An arginine, set in a loop between a glycine and a proline, is the most distinctive residue at this site on an acyl-CoA thioesterase from Bdellovibrionota. Nearby lie valine-bearing strands and a more polar loop.

Target sequence: MSKIYKCSFEVRGYELDSFGHVNNAVYLRYLEHARWKMLEEEGITLKKIRASKRWPVISRVEISYKRPLFMGDAIEIETRIVSHQKASFTIEQRIFRQGTLVSDAKLKSVVVDETGRPVGLPEEFLQLGRQLGNHHEH

Starting minibinder, 72 residues: MSLEERVRRILEKAVREIERESGREVEELEIDVIYVNEKGEVFVIFNVRLAGLSGWDAFIADANEVRFVPAN

Structure prediction before any mutation:
């Protein structure tokens, strides 16, 4: 079972739709924030990415909007890596409001070089999502 | 040209090159990712199983070339 990364915050900002709900595109920004928190927790910082010239990018997003969000809602986002292939990895993210699922998404990520071309996954991305405390290296 | 047609052409060329270099027919092919970068270049990441072998090999192809992705 892969590690579950958690990120919590209160919904803020001015990005409401005409019905007073958080705009559906904003959910993607929440998910992006949570993915950066996952990367930082695993030591894949912007500094490291810039030095290696290996950028993770999203190639596909499938998202379901199950319940609206409102300004002031306290949300928790769960992120996990559900699989790795040699040149891509699959991310599942779920947004909860007080334990109620409001959205889920499945995302495909690749890593690109400085010219924007995909490469085989660097080692740090192959290790992403491993369970805490069960790692033994050679 | 549609994205679907670009992908098809990329894969057709890549398969011919893979078969030529390996000396084996591609028996199965599974597309993993279709990625379009900011320059509008199309890349296809895919897996193949070659005739007579049981494993799957990963490749990245664009309009010009196909590259093998080695095992870690």
């Amino acid at each position: 079972m892969s590690k579950i990364y958690k990120c919590s915050f209160e919904v803020r900002g001015y990005e409401l739709d005409s019905f007073g709900h958080v705009n559906n595109a904003v959910y993607l920004r929440y998910l992006e924030h949570a993915r950066w928190k996952m990367l930082e927790e695993e030591g894949i910082t912007l500094k490291k990415i810039r030095a290696s010239k290996r950028w993770p990018v999203i190639s596909r997003v499938e998202i379901s909007y199950k319940r609206p969000l409102f300004m002031g809602d306290a949300i928790e986002i769960e992120t996990r890596i559900v699989s790795h292939q040699k040149a891509s990895f699959t991310i599942e993210q779920r947004i909860f409001r007080q334990g109620t699922l409001v959205s889920d998404a499945k995302l495909k990520s690749v890593v690109v070089d400085e010219t924007g071309r995909p490469v085989g996954l660097p080692e740090e991305f192959l290790q992403l999502g491993r369970q805490l405390g069960n790692h033994h290296e050679h | 040209m549609s994205l679907e047609e670009r992908v098809r052409r990329i894969l057709e060329k890549a398969v011919r090159e893979i078969e030529r270099e390996s000396g084996r027919e591609v028996e199965e092919l599974e597309i993993d990712v279709i990625y379009v970068n900011e320059k509008g270049e199309v890349f296809v990441i895919f897996n193949v199983r070659l005739a007579g072998l049981s494993g799957w090999d990963a490749f990245i192809a664009d309009a010009n070339e196909v590259r093998f992705v080695p095992a870690n």

All structures and binding effects here are computed, and only experiments could confirm them.

The binder presents a β-sheet to the target. Its D62 and E65 pair with that arginine, R117, while its Y35, F43, I45 and I60 cover the nonpolar surface around target V110 and P118. Binder D32 meets target Q85, S88 and K108. Each mutant applies several swaps to the running best binder, initially the starting design.

## Mutant 1

V33Y/D62Q/N72M is expected to hurt badly. No reliable complex emerges, so only the old contacts offer clues. Tyrosine may be too bulky where V33 meets target K108 and V110, and glutamine cannot keep D62's salt bridge to target R117.

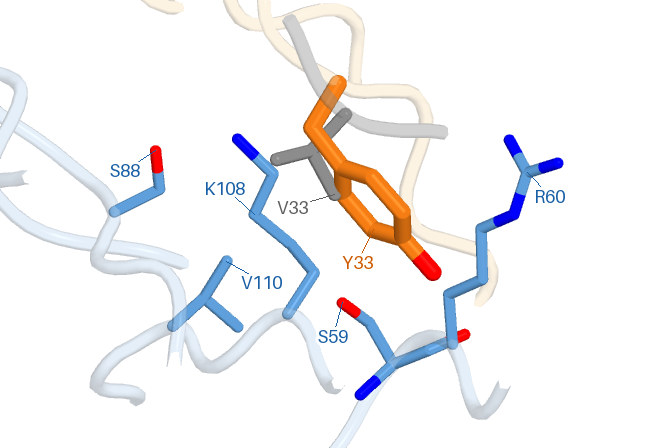
V33Y is shown with the old side chain gray, the new one orange, and target residues including K108 and V110 blue. The close-ups each come from a single predicted structure, whose polar contacts are dashed; the text counts only contacts that most of the models share.

## Mutant 2

Predicted binding is far weaker for D32Q/I45W/N72L, and the binder's placement is uncertain. D32Q removes the charge that pairs with target K108, while tryptophan may overfill the second-strand spot where I45 rests against target A87 and V110.

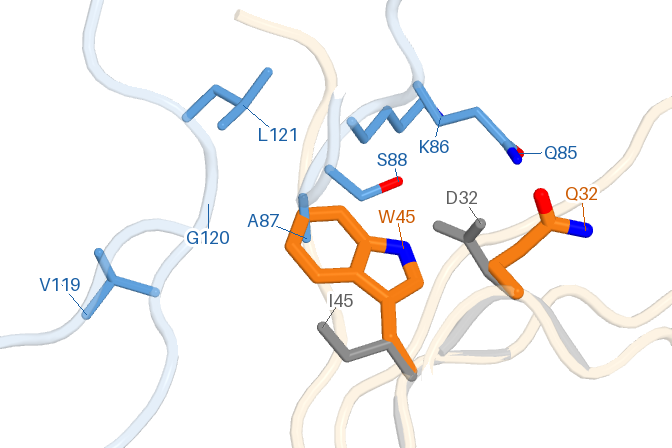
D32Q/I45W is overlaid on the earlier pose near target Q85, A87 and S88.

## Mutant 3

The predicted effect of V33A/N37L/N47F is strongly negative, with no dependable arrangement to inspect. The binder's N37 and N47 originally hydrogen-bond to the target's G116 backbone and Q85, respectively, which nonpolar side chains cannot do. Position 33 shrinks too, so the cause is not isolated.

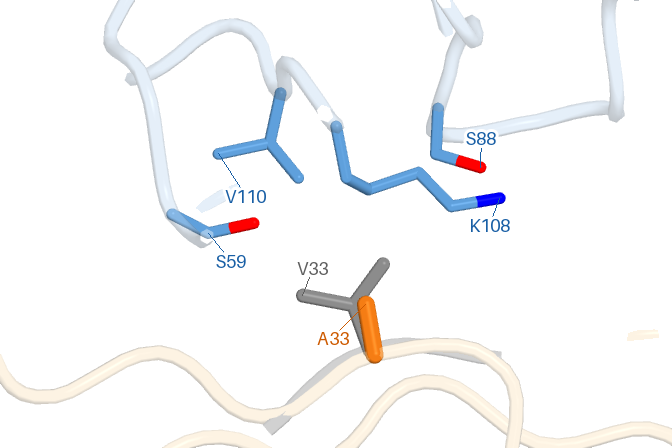
V33A is superimposed on the earlier pose beside target K108 and V110.

## Mutant 4

K39M/F43Y/N72S is predicted to be neutral and is not kept. Tyrosine lies against target R117 and P118 as phenylalanine does, suggesting that either ring serves. Binder position 39 loses its faint contact with target T115, and S72 only grazes target E123 and L126.

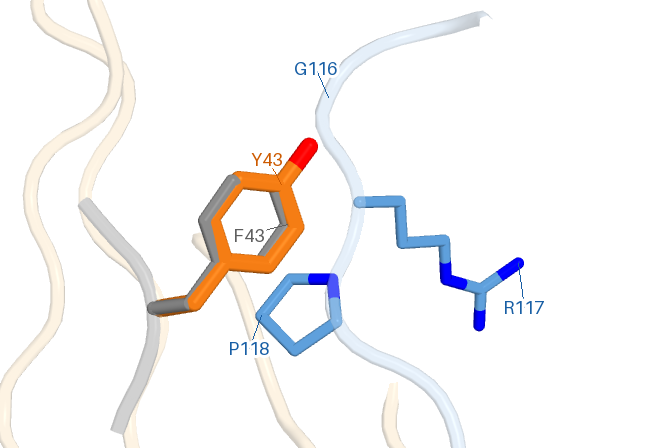
F43Y appears beside target G116, R117 and P118.

## Mutant 5

F43M/A58E/I60V is predicted to be highly deleterious. Its new contacts cannot be trusted, but losing the F43 ring and shortening I60 plausibly thins the cover over target P118. A58E also puts a much longer side chain beside target K86.

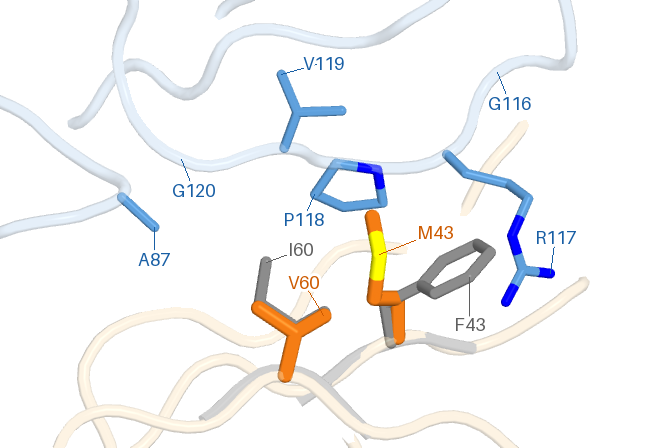
I60V/F43M is laid onto the earlier pose by target R117, P118 and V119.

## Mutant 6

With E27K/V33E/A71V, predicted binding is much weaker and the docking is unresolved. Binder E27 and A71 have little contact to lose, so suspicion falls on V33E. Although target K108 is close, a carboxylate may be costly to bury against target V110.

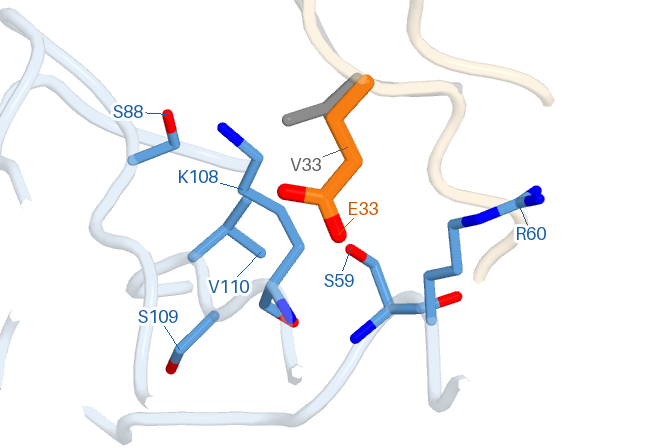
V33E is overlaid on the earlier pose near target S59, K108 and V110.

## Mutant 7

V33D/I60H/E65A is expected to hurt severely, and yields no credible complex. Polar groups replace the binder's nonpolar contacts with target V110, P118 and V119, while alanine removes E65's salt bridge to target R117. Any of these could contribute.

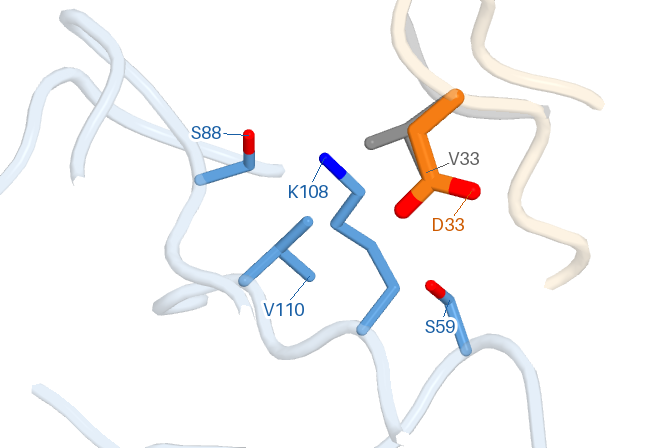
V33D is placed on the earlier pose with target S88, K108 and V110.

## Mutant 8

For D32G/A58R/I60N, the predicted effect is very negative, and the geometry is left in doubt. Glycine deletes D32's polar side chain, arginine brings positive charge toward target K86, and asparagine seems a poor match for the target's nonpolar P118 and V119.

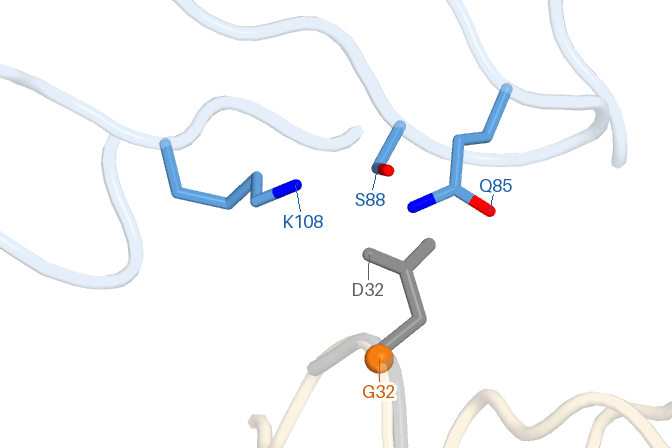
D32G is superimposed on the earlier pose by target Q85, S88 and K108.

## Mutant 9

K39R/I60F/P70Y gives weaker predicted binding. R39 gains a hydrogen bond to the target's T115 backbone, and F60 reaches target A87 as well as P118 and V119. Y70 loses proline's slight touch on target K86. These contacts do not readily explain the decline.

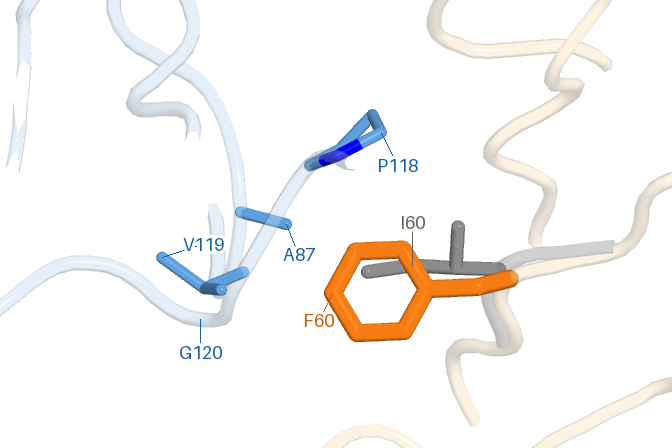
I60F is shown among target A87, P118 and V119.

## Mutant 10

D32F/E65D/P70G is predicted to be strongly deleterious, with no settled binding mode. Phenylalanine cannot reproduce D32's bonds to target Q85, S88 and K108. The shorter D65 may also reach target R117 less easily, and glycine may loosen the binder's tail.

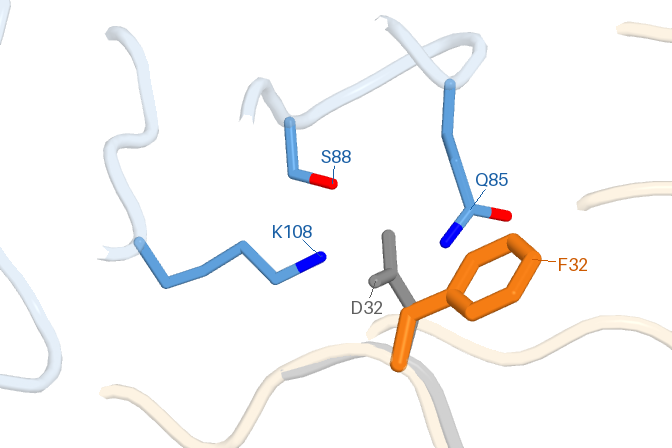
D32F is laid onto the earlier pose beside target Q85, S88 and K108.

## Mutant 11

V15I/K39D/N72Q is expected to hurt. Helix position 15 makes no lasting target contact, and Q72 stays against target L126. D39 gives up a light touch on target T115, and the unchanged binder E65 loses its salt bridge to target R117, a possible indirect cost.

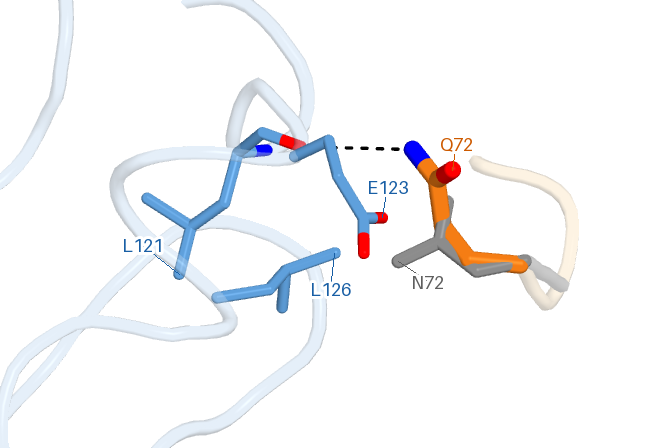
N72Q appears with target L121, E123 and L126.

## Mutant 12

Predicted binding is far weaker after F43M/I45L/A58S, and the complex cannot be modelled reliably. Positions 43 and 45 remain hydrophobic, so their shapes may matter against target P118, A87 and V110. Serine's hydroxyl beside target K86 is another possible cause.

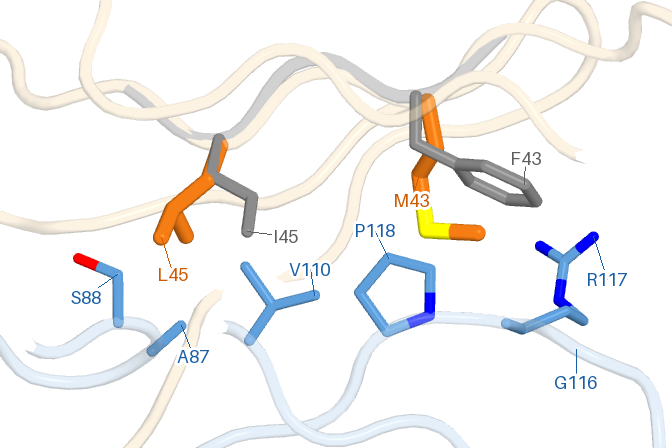
I45L/F43M is overlaid on the earlier pose near target A87, V110 and P118.

## Mutant 13

F43L/I60K/A71M has a large negative predicted effect. With the new interface undefined, the likely liabilities are a lysine facing the target's nonpolar P118 and V119, and the loss of the flat ring against target R117.

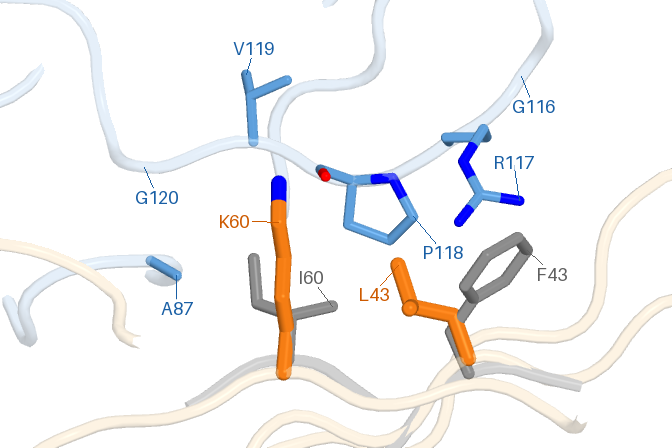
I60K/F43L is placed on the earlier pose by target R117, P118 and V119.

## Mutant 14

D32E/F43M/R67M is expected to hurt greatly, and no clear pose results. Glutamate keeps D32's charge but may overshoot its partners, while methionine cannot make R67's hydrogen bond to the target's P118 backbone. Losing the ring at binder position 43 again accompanies a large decline, though it is not tested alone.

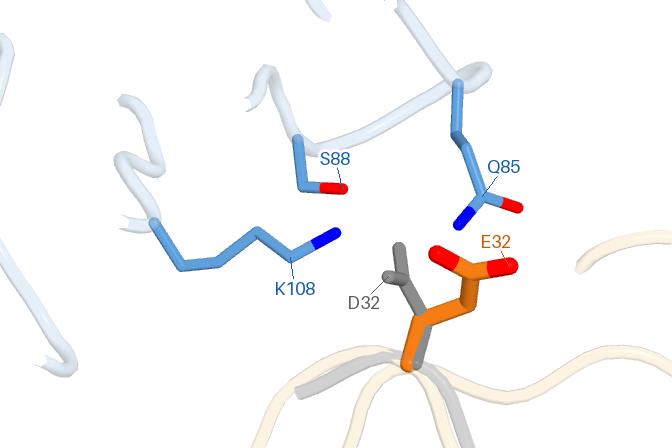
D32E is superimposed on the earlier pose with target Q85, S88 and K108.

## Mutant 15

N37H/D62P/V69A is predicted to be very deleterious, leaving the binder's position uncertain. Proline removes a salt bridge to target R117 and, lacking a backbone NH, may disrupt the binder's third strand. The other swaps put contacts with target G116 and K86 at risk.

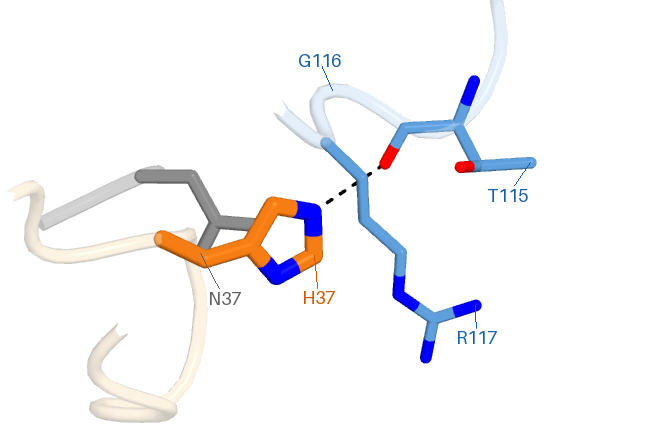
N37H is shown beside target T115, G116 and R117.

## Mutant 16

The predicted effect of N47H/A58E/A71Y is negative. H47 keeps the hydrogen bond to target Q85, E58 bonds to the backbone of target K86 and A87, and Y71 leans on that same lysine. However, binder D32 loses its bond to target Q85, which may offset these additions. The starting design remains the running best.

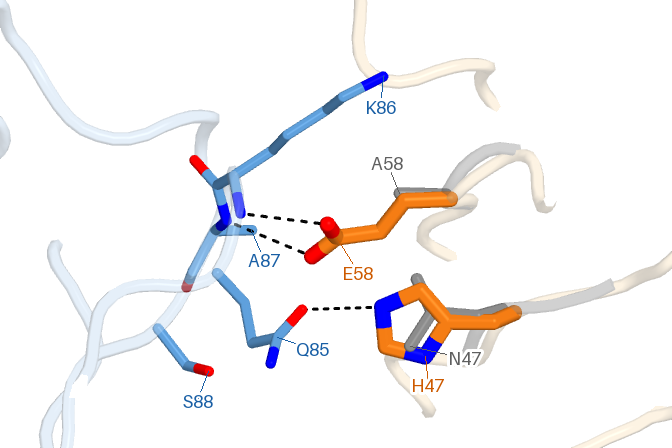
A58E/N47H appears along target Q85, K86, A87 and S88.

## Mutant 17

E21R/S22T/V33A is expected to help and becomes the running best. Helix positions 21 and 22 have no persistent target contact before or after, and A33 still meets target K108 but no longer V110. The contacts do not explain the gain. V33A is evidently tolerated here, which suggests that the asparagine swaps are the trouble in mutant 3.

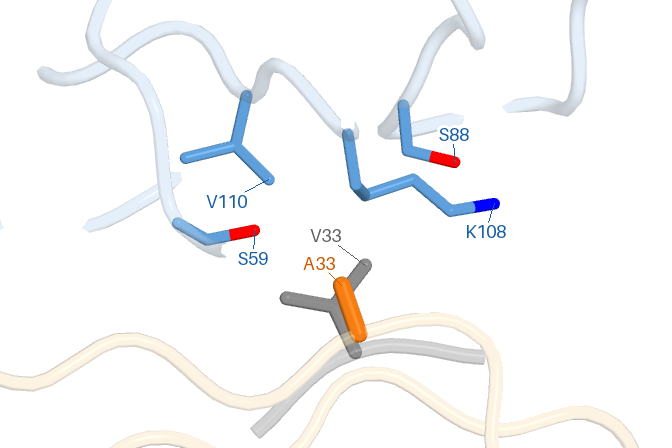
V33A is shown near target S59, S88, K108 and V110.

## Mutant 18

Adding R67E/F68E/N72Q makes predicted binding stronger, and these swaps join the running best. On the binder's fourth strand, R67 bonds to the target's P118 backbone but holds a positive charge near target R117. E67 trades both for a salt bridge, and binder E65 now also rests against that arginine.

Charge reversal is the likeliest explanation, though it is not isolated. Position 68 has no stable target contact, and Q72 simply preserves the one with target L126.

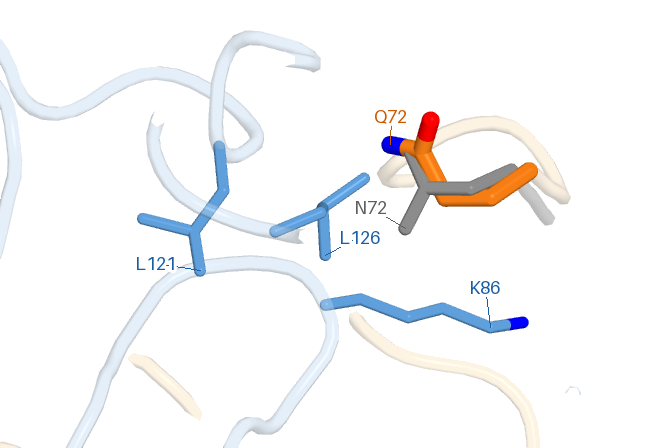
N72Q appears with target K86, L121 and L126.

## Mutant 19

Y35K/E65K/A71S is predicted to be strongly deleterious and is dropped. K35 still touches target V57 and P118, but loses tyrosine's reach across S59, V110 and V112. K65 replaces a salt bridge with a like charge beside target R117, while position 71 still just brushes target K86. Binder A33 also leaves target K108, and binder N37 shifts its hydrogen bond from the backbone of target G116 to T115. Lost packing and repulsion probably both contribute.

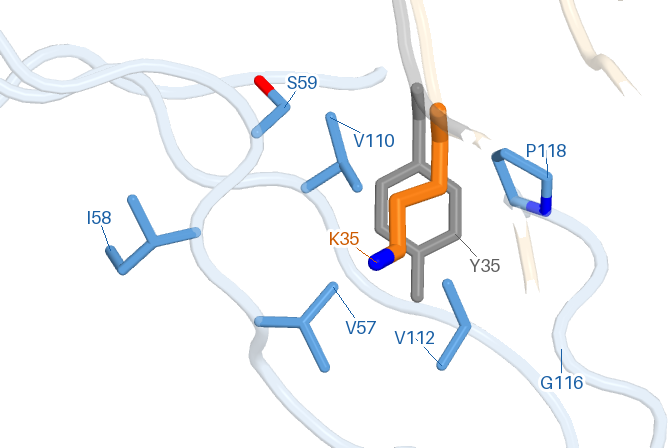
Y35K is shown among target V57, S59, V110, V112 and P118.

## What the target wants

The overall best is mutant 18, which carries E21R/S22T/V33A/R67E/F68E/N72Q and has far stronger predicted binding than the start.

Final sequence: MSLEERVRRILEKAVREIERRTGREVEELEIDAIYVNEKGEVFVIFNVRLAGLSGWDAFIADANEVEEVPAQ

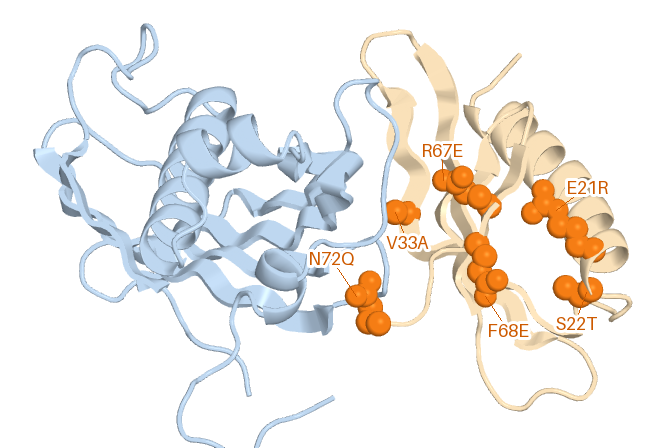
The final complex shows the target in pale blue and the binder in pale orange, with side chains changed from the start as orange spheres.

The predictions favor a sheet with a closely fitted nonpolar center: Y35 across the target's valines and P118, phenylalanine or tyrosine at 43 against target R117 and P118, and isoleucines at 45 and 60. Binder position 33 suits a small nonpolar residue, alanine or valine.

Around that center, they favor binder D32 facing target Q85, S88 and K108, asparagines at 37 and 47 as hydrogen-bond partners, and acidic side chains at 62, 65 and 67 around target R117.

Because the swaps come in groups, these preferences are inferences. The predictions argue against charge or bulk at binder positions 33 and 60, losing the rings at 35 or 43, replacing D32, and placing positive charge beside target R117.